# Minibinder replacements against an archaeal aspartate carbamoyltransferase

The starting design was a helical minibinder of 92 residues that the model could not place reliably on its target, an archaeal aspartate carbamoyltransferase (possibly a single domain of it). Every structure here was computed, and every gain, loss or tie was a calculated estimate, not a measurement.

Target sequence: MPVLNAGDGAGHHPTQTLLDLYTIKKESHLENLSIALVGDLKYGRTVHSLAYALSLFGADITLVSPASLRMPDSIKSDLSCKGTQVRETCDLGEVITNVDVLYMTRIQRERFPDPVEYKKVASCYRITPEFMAGAREGLIVMHPLPRVDEIAPSVDETPHARYFQQSFYGVPVRMALLKMLIGGGC

Starting design: MSRRFSKETQDVLAAARAFLRHMRDNGHPEVARVAEAILDEALDDDDSTDEDILERVLEIFAVAELVDDDDDDYRELFSEFLRAALALLRSM

Predicted structure:
Amino acid sequence: MPVLNAGDGAGHHPTQTLLDLYTIKKESHLENLSIALVGDLKYGRTVHSLAYALSLFGADITLVSPASLRMPDSIKSDLSCKGTQVRETCDLGEVITNVDVLYMTRIQRERFPDPVEYKKVASCYRITPEFMAGAREGLIVMHPLPRVDEIAPSVDETPHARYFQQSFYGVPVRMALLKMLIGGGC
Amino acid sequence: MSRRFSKETQDVLAAARAFLRHMRDNGHPEVARVAEAILDEALDDDDSTDEDILERVLEIFAVAELVDDDDDDYRELFSEFLRAALALLRSM
Repeated sequence: MPVLNAGDGAGHHPTQTLLDLYTIKKESHLENLSIALVGDLKYGRTVHSLAYALSLFGADITLVSPASLRMPDSIKSDLSCKGTQVRETCDLGEVITNVDVLYMTRIQRERFPDPVEYKKVASCYRITPEFMAGAREGLIVMHPLPRVDEIAPSVDETPHARYFQQSFYGVPVRMALLKMLIGGGC
Repeated sequence: MSRRFSKETQDVLAAARAFLRHMRDNGHPEVARVAEAILDEALDDDDSTDEDILERVLEIFAVAELVDDDDDDYRELFSEFLRAALALLRSM
């Protein structure tokens, strides 16, 4: 039997996973967390790692994706076996009043052979200030950036936007990587 | 220690040092040296808090991700380090 635990799953993308958890701690809370993971949940490896780590904190996870990009059954089964409640929906509107964190991801155009299907999906998983007007007070929006169309630029001005703070917390991490590449062992 | 870091912080420091020592001795001395310097600089600062240590641990994971190593001991020590980091985050 393969040994799959939330720690091992999180180990595939540890830097981003730890950064995301740190951001949630700083800008919201990890205790009794309700979080929606939105977008490409099939191929989004960082979202997979994050989901495993969130299960260690007992988070209530809602998966929001188009049907073609649903989180793999194997991952959902792993989370369920660890006692993590996971709810699925295709409707982004179902979560806006209920979650503490809305974690948005990019949906890649390349995933859709038909451009008409891509445009429909992209519009359904895009947030705007009008959409955010219905948000639960205190809800924060996160995104590992860069974004394409899933977050309208005008959302940046709302009190919910935290993806720039999320990115800022990564600056010391990125500076350490740059020092490694430029310094060459100085 | 004047700071009296929490148990969870002490655990992550021990796991980090074991992991980095393994890297230094087993083919990754440049990565290990950079990561050890990050940690040592934070520990030399008398004002460092448990949160400051956590931030340095995030930097160490980023540097460690430059390494692709399938060695069983490497993976075990990495996993122990990651588990300790998650435990520290949970405790704060």

A script chose the replacements, and each mutant was built from and compared with the best design so far. Replaced residues always belong to the binder.

## E65N

Glu65, in helix 3, had no assignable contacts because the binder's position was uncertain. With the shorter, neutral asparagine, the mutant was inferior by the score. It too lacked a reliable placement, leaving no structural explanation, and was dropped.

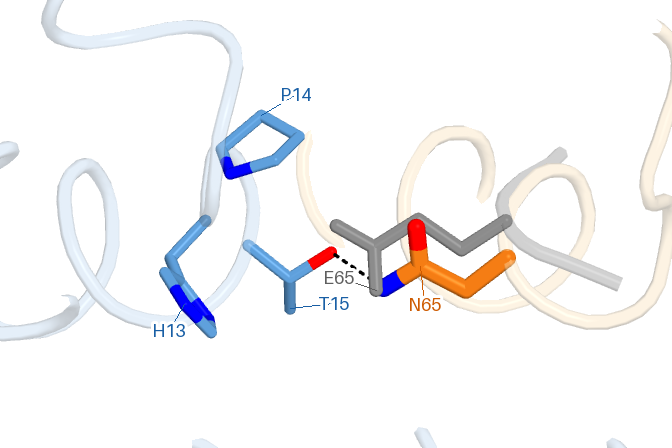
The E65N site with target His13, Pro14 and Thr15; in close-ups the old side chain is gray, the new one orange and target residues blue. In every panel, a dashed line is a polar contact in that particular model; some don't hold up in repeat predictions, and the text doesn't count them.

## L89V

Leu89, in helix 4, likewise had no known partners. Shortening it to valine made the binder less likely to bind, by the model. The pose remained unresolved, so contacts could not account for the loss. Leucine stayed.

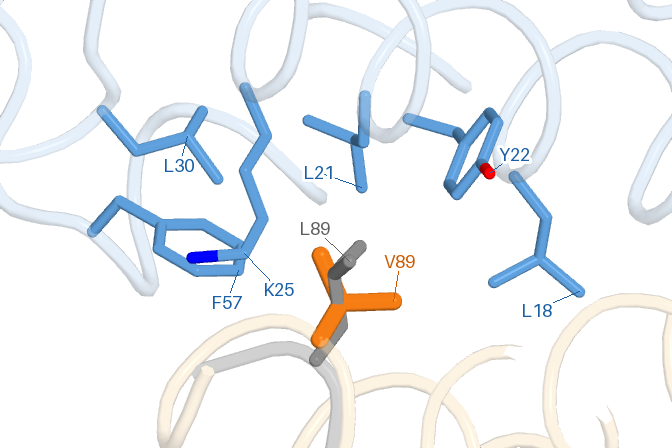
The L89V site with target Leu18, Leu21, Tyr22 and Phe57.

## E55F

This replacement exchanged a charge in helix 3 for an aromatic ring, at a glutamate whose contacts were still undefined. Predicted affinity increased. The binder now took up a credible position, with Phe55 against the target's Tyr22. Contact between the rings probably supplied a nonpolar anchor that glutamate could not. E55F became the best design so far.

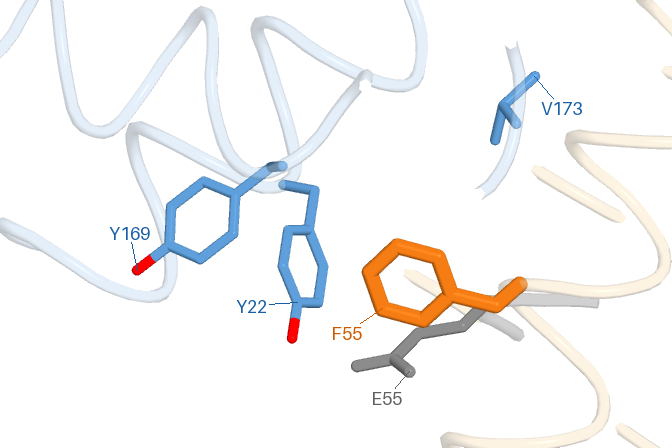
The E55F site with target Tyr22, Tyr169 and Val173.

## L86P

Leu86, in helix 4, rested against the target's Leu18. With proline there, the modelled interface deteriorated sharply, and the binder no longer had a dependable pose. Proline lacks the amide hydrogen needed for helical hydrogen bonding, so it probably distorted the helix besides removing a hydrophobic contact. It was discarded.

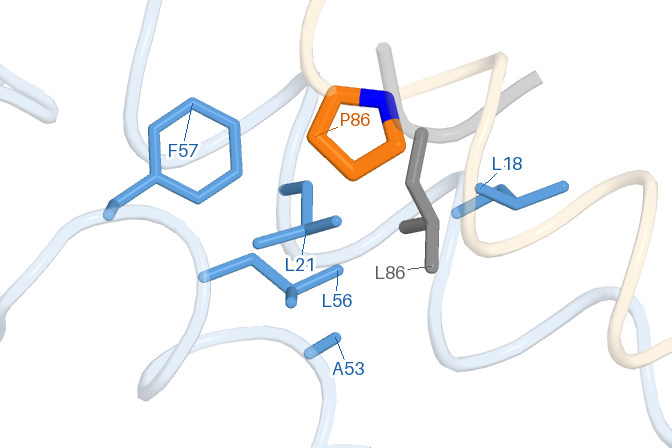
The L86P site with target Leu18, Leu21 and Phe57.

## E51D

Glu51, in helix 3, lay against the target's Tyr22, hydrogen-bonded to it, and formed a salt bridge with target Lys26. The aspartate mutant was inferior by the score. Asp51 kept its interactions with Tyr22 but lost the salt bridge, suggesting that a side chain one carbon shorter had too little reach. Glutamate was retained.

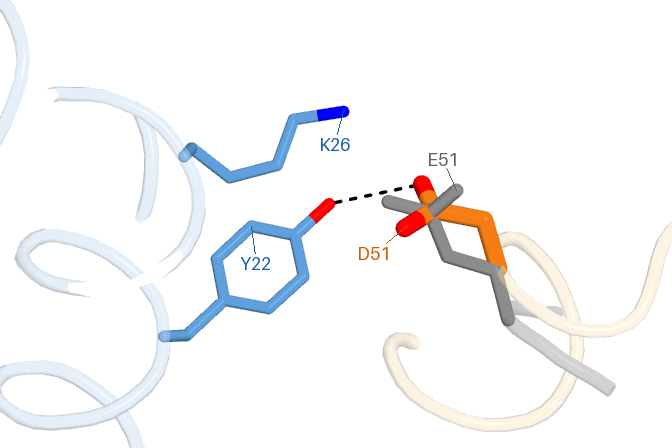
The E51D site with target Tyr22 and Lys26.

## S79A

Ser79, in helix 4, made a hydrogen bond to the target's Asp8. Removing its hydroxyl left predicted affinity essentially unchanged. Ala79 touched target Leu4 instead, so either the bond was worth little or the new contact offset its loss. The replacement was not carried forward.

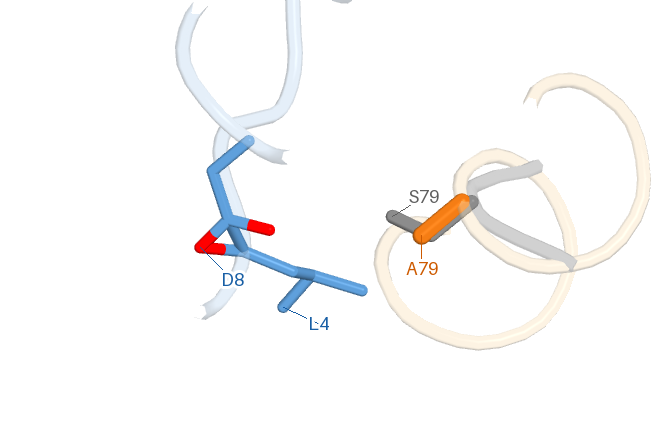
The S79A site with target Leu4 and Asp8.

## L58Y

Leu58, in helix 3, sat among the target's Leu18, Leu19 and Val173. Tyrosine made the design far less likely to bind, by the model, and no trustworthy pose survived. Its rigid ring and polar hydroxyl were probably a poor fit for this aliphatic patch. E55F remained the best design so far.

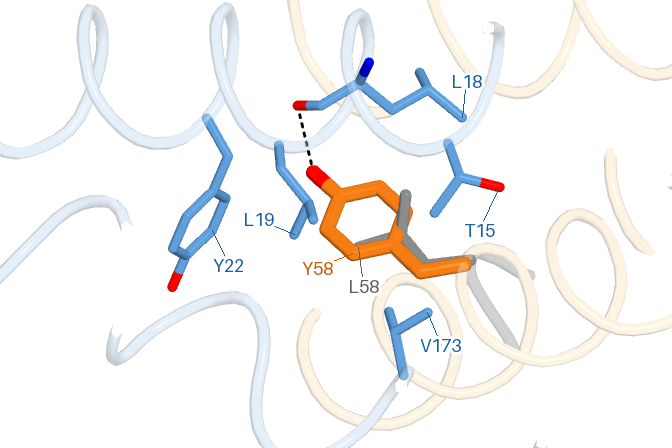
The L58Y site with target Leu18, Leu19 and Val173.

## A62E

Ala62, in helix 3, touched the target's Thr15 and Leu177, and its backbone hydrogen-bonded to Thr15. The modelled interface improved with glutamate. Glu62 kept the backbone bond and lay against Val173 and Leu177. Elsewhere, binder Phe55 gained contact with Val173, while binder Met92 lost a backbone hydrogen bond to target Lys25.

No salt bridge appeared, so the benefit may have come from the longer side chain's methylene groups covering nonpolar surface. E55F/A62E became the best design so far.

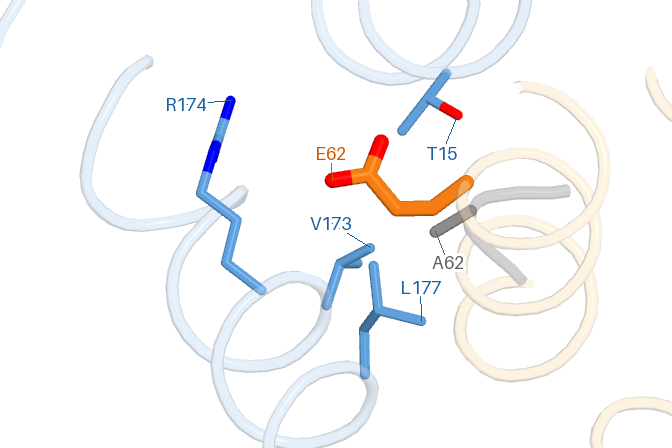
The A62E site with target Thr15, Val173, Arg174 and Leu177.

## L58M

Leu58, in contact with the target's Leu18, Leu19 and Val173, was changed to methionine. Predicted affinity increased greatly. Met58 had the same partners, but helix 4 made new contacts: binder Leu82 with target Pro14, and binder Leu89 with target Leu18.

Methionine is unbranched and flexible, so it plausibly fitted the patch more closely than leucine or the bulky tyrosine, letting the adjacent helix settle. E55F/L58M/A62E was carried forward as the best design so far.

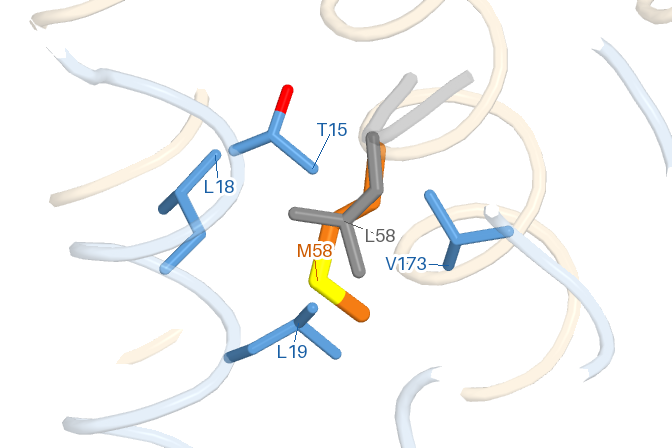
The L58M site with target Thr15, Leu18, Leu19 and Val173.

## L89V on E55F/L58M/A62E

In this background, Leu89 touched the target's Leu18, Leu21, Tyr22 and Phe57, with a backbone hydrogen bond to Lys25. The valine mutant was inferior by the score. Val89 reached only Leu21 and was apparently too short to fill the hydrophobic site. A salt bridge from binder Glu51 to Lys26 and a contact from binder Leu86 to Phe57 appeared but did not compensate. Leucine stayed.

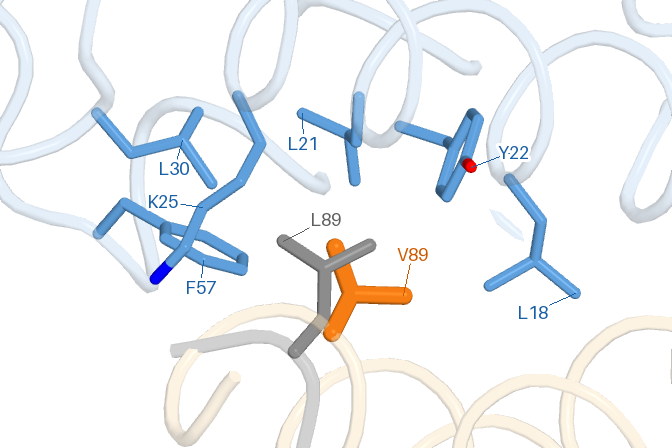
The L89V site with target Leu18, Leu21, Tyr22, Lys25 and Phe57.

## E51D on E55F/L58M/A62E

Here Glu51 leaned on the target's Tyr22 and hydrogen-bonded to it, with no salt bridge. Aspartate brought a large decrease in predicted affinity. Asp51 paired with target Lys26 but left Tyr22, and binder Leu89 lost its backbone bond to Lys25.

In both backgrounds aspartate engaged either Tyr22 or Lys26, never both, and fared worse than glutamate. Length therefore seemed to matter beyond charge alone, and Glu51 was kept.

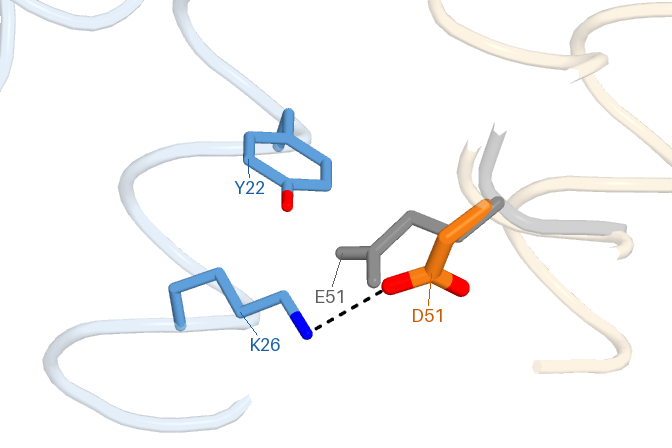
The E51D site in the E55F/L58M/A62E background, with target Tyr22 and Lys26.

## A37R

Ala37, in helix 2, had no consistent contact with the target. The arginine mutant was about equally likely to bind, by the model. Arg37 reached the target's terminal Cys186, while binder Val63 lost contact with Ala176 and Leu89 lost its backbone bond to Lys25. The position seemed peripheral enough to tolerate a long, charged side chain without gaining from it. A37R was not adopted.

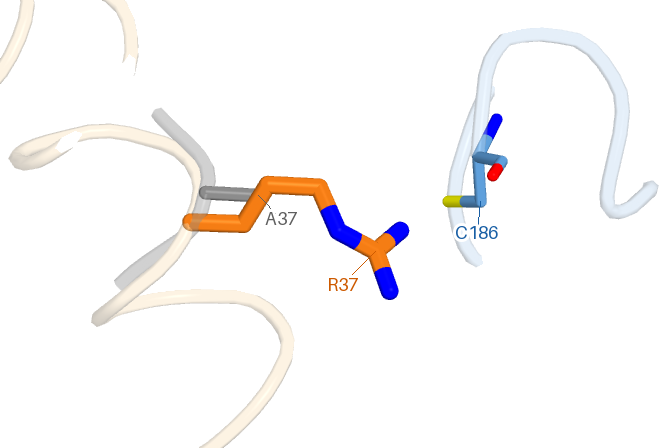
The A37R site with target Cys186.

## F61I

Phe61, in helix 3, covered the target's Pro14 and Leu18. With isoleucine, the modelled interface deteriorated. Ile61 touched Pro14 and Thr15 but not Leu18. Binder Glu62 gained a hydrogen bond to Thr15, but the binder also lost the links from Val63 to Ala176, Phe78 to Gly11 and Leu89 to Lys25. The smaller side chain probably could not span the surface the ring had covered. It was dropped.

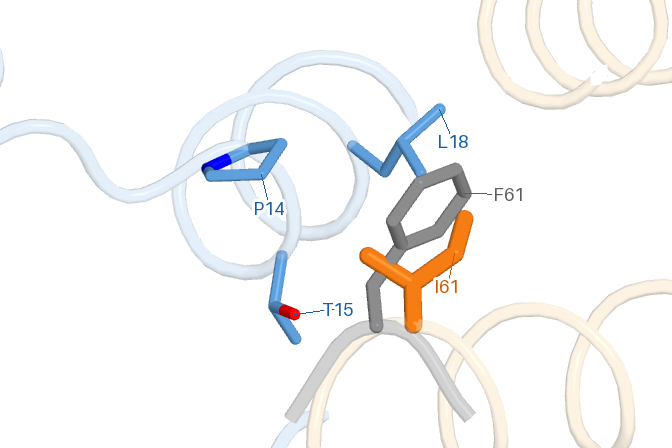
The F61I site with target Pro14, Thr15 and Leu18.

## F61L

The same phenylalanine, lying over target Pro14 and Leu18, was changed to leucine. This mutant was far inferior by the score. Leu61 only grazed Thr15 and Leu18, and the links from binder Val63 to Ala176 and Leu89 to Lys25 disappeared. Together with F61I, this suggested that hydrophobicity alone could not substitute for a broad ring. Phe61 remained.

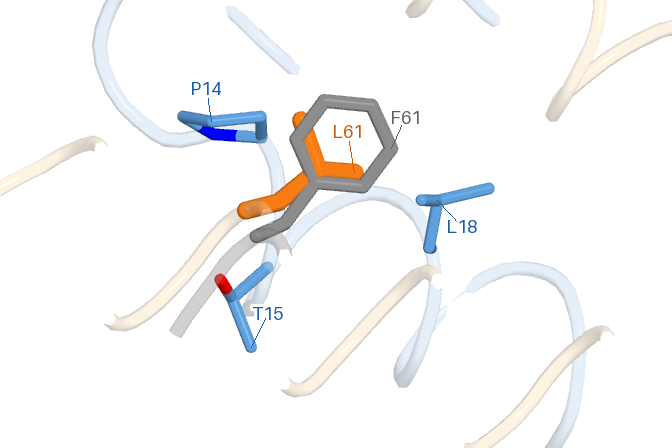
The F61L site with target Pro14, Thr15 and Leu18.

## S79I

Ser79 now made only a glancing contact with the target's Ala6. Predicted affinity decreased with isoleucine. Ile79 pressed against target Leu4 and Asp8, while binder Val63 lost Ala176. Since alanine had been tolerated earlier, the likely problem was bulk, perhaps crowding the charged Asp8 or shifting the binder. Serine was retained.

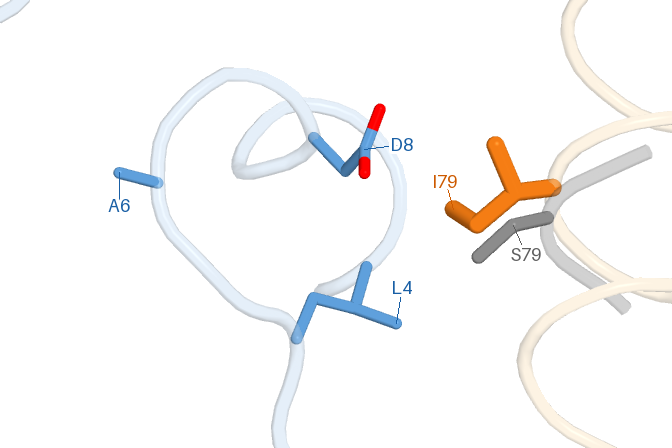
The S79I site with target Leu4, Ala6 and Asp8.

## F78V

Phe78, in helix 4, lay over the target's Gly11 and Pro14. By the model, the valine mutant was less likely to bind. Val78 scarcely reached Gly11, and contacts shifted across the interface. Binder Ile38 gained Met180 and Leu86 gained Ala53 and Phe57, whereas binder Val63, Leu66 and Leu89 lost Ala176, Leu177 and Leu18, respectively. Glycine leaves a shallow surface that a ring can cover, and losing that cover probably let the binder shift. F78V was discarded.

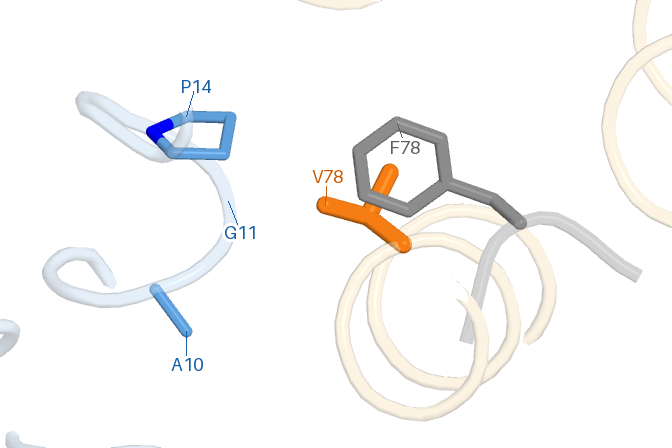
The F78V site with target Ala10, Gly11 and Pro14.

## E55F/L58M/A62E

The best design overall was E55F/L58M/A62E. It was far superior to the starting design by the score, and its interface was predicted with confidence.

Final design: MSRRFSKETQDVLAAARAFLRHMRDNGHPEVARVAEAILDEALDDDDSTDEDILFRVMEIFEVAELVDDDDDDYRELFSEFLRAALALLRSM

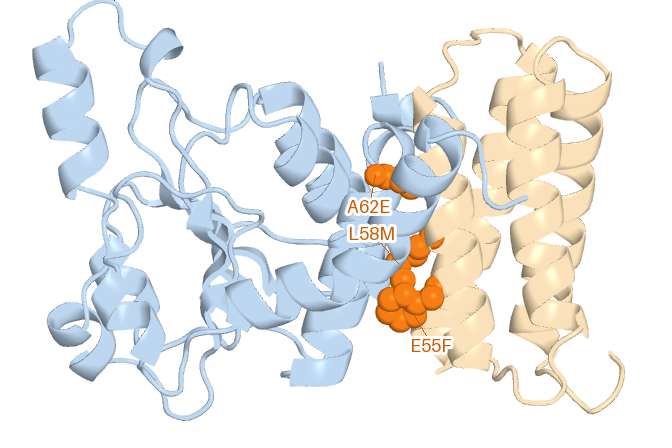
The whole final complex, with the target pale blue, the binder pale orange and the side chains that differ from the start as orange spheres.

## What the predictions favored

The predictions favored a largely hydrophobic face on binder helices 3 and 4, laid across the target's helices around Leu18 and Val173. Near its center, position 58 did best with flexible methionine against Leu18, Leu19 and Val173. Aromatic rings were preferred at 55, against Tyr22 and Val173; at 61, over Pro14 and Leu18; and at 78, over Gly11 and Pro14. Leucine suited 86, beside Leu18, and 89, where its length reached Leu18, Leu21, Tyr22 and Phe57.

Glutamate was the favored residue tested at 51, bonding to Tyr22, and at 62, lying along Thr15 and Leu177. Binder Glu65, preferred to asparagine early on, hydrogen-bonded to Thr15 in the final model. Binder Val34, Val63 and Leu66 covered target Met180, though their preferences went untested.

The predictions argued against proline at 86, tyrosine at 58, bulky isoleucine at 79, and smaller side chains at 51, 61, 78 or 89. New peripheral contacts from 37 or 79 brought no predicted benefit.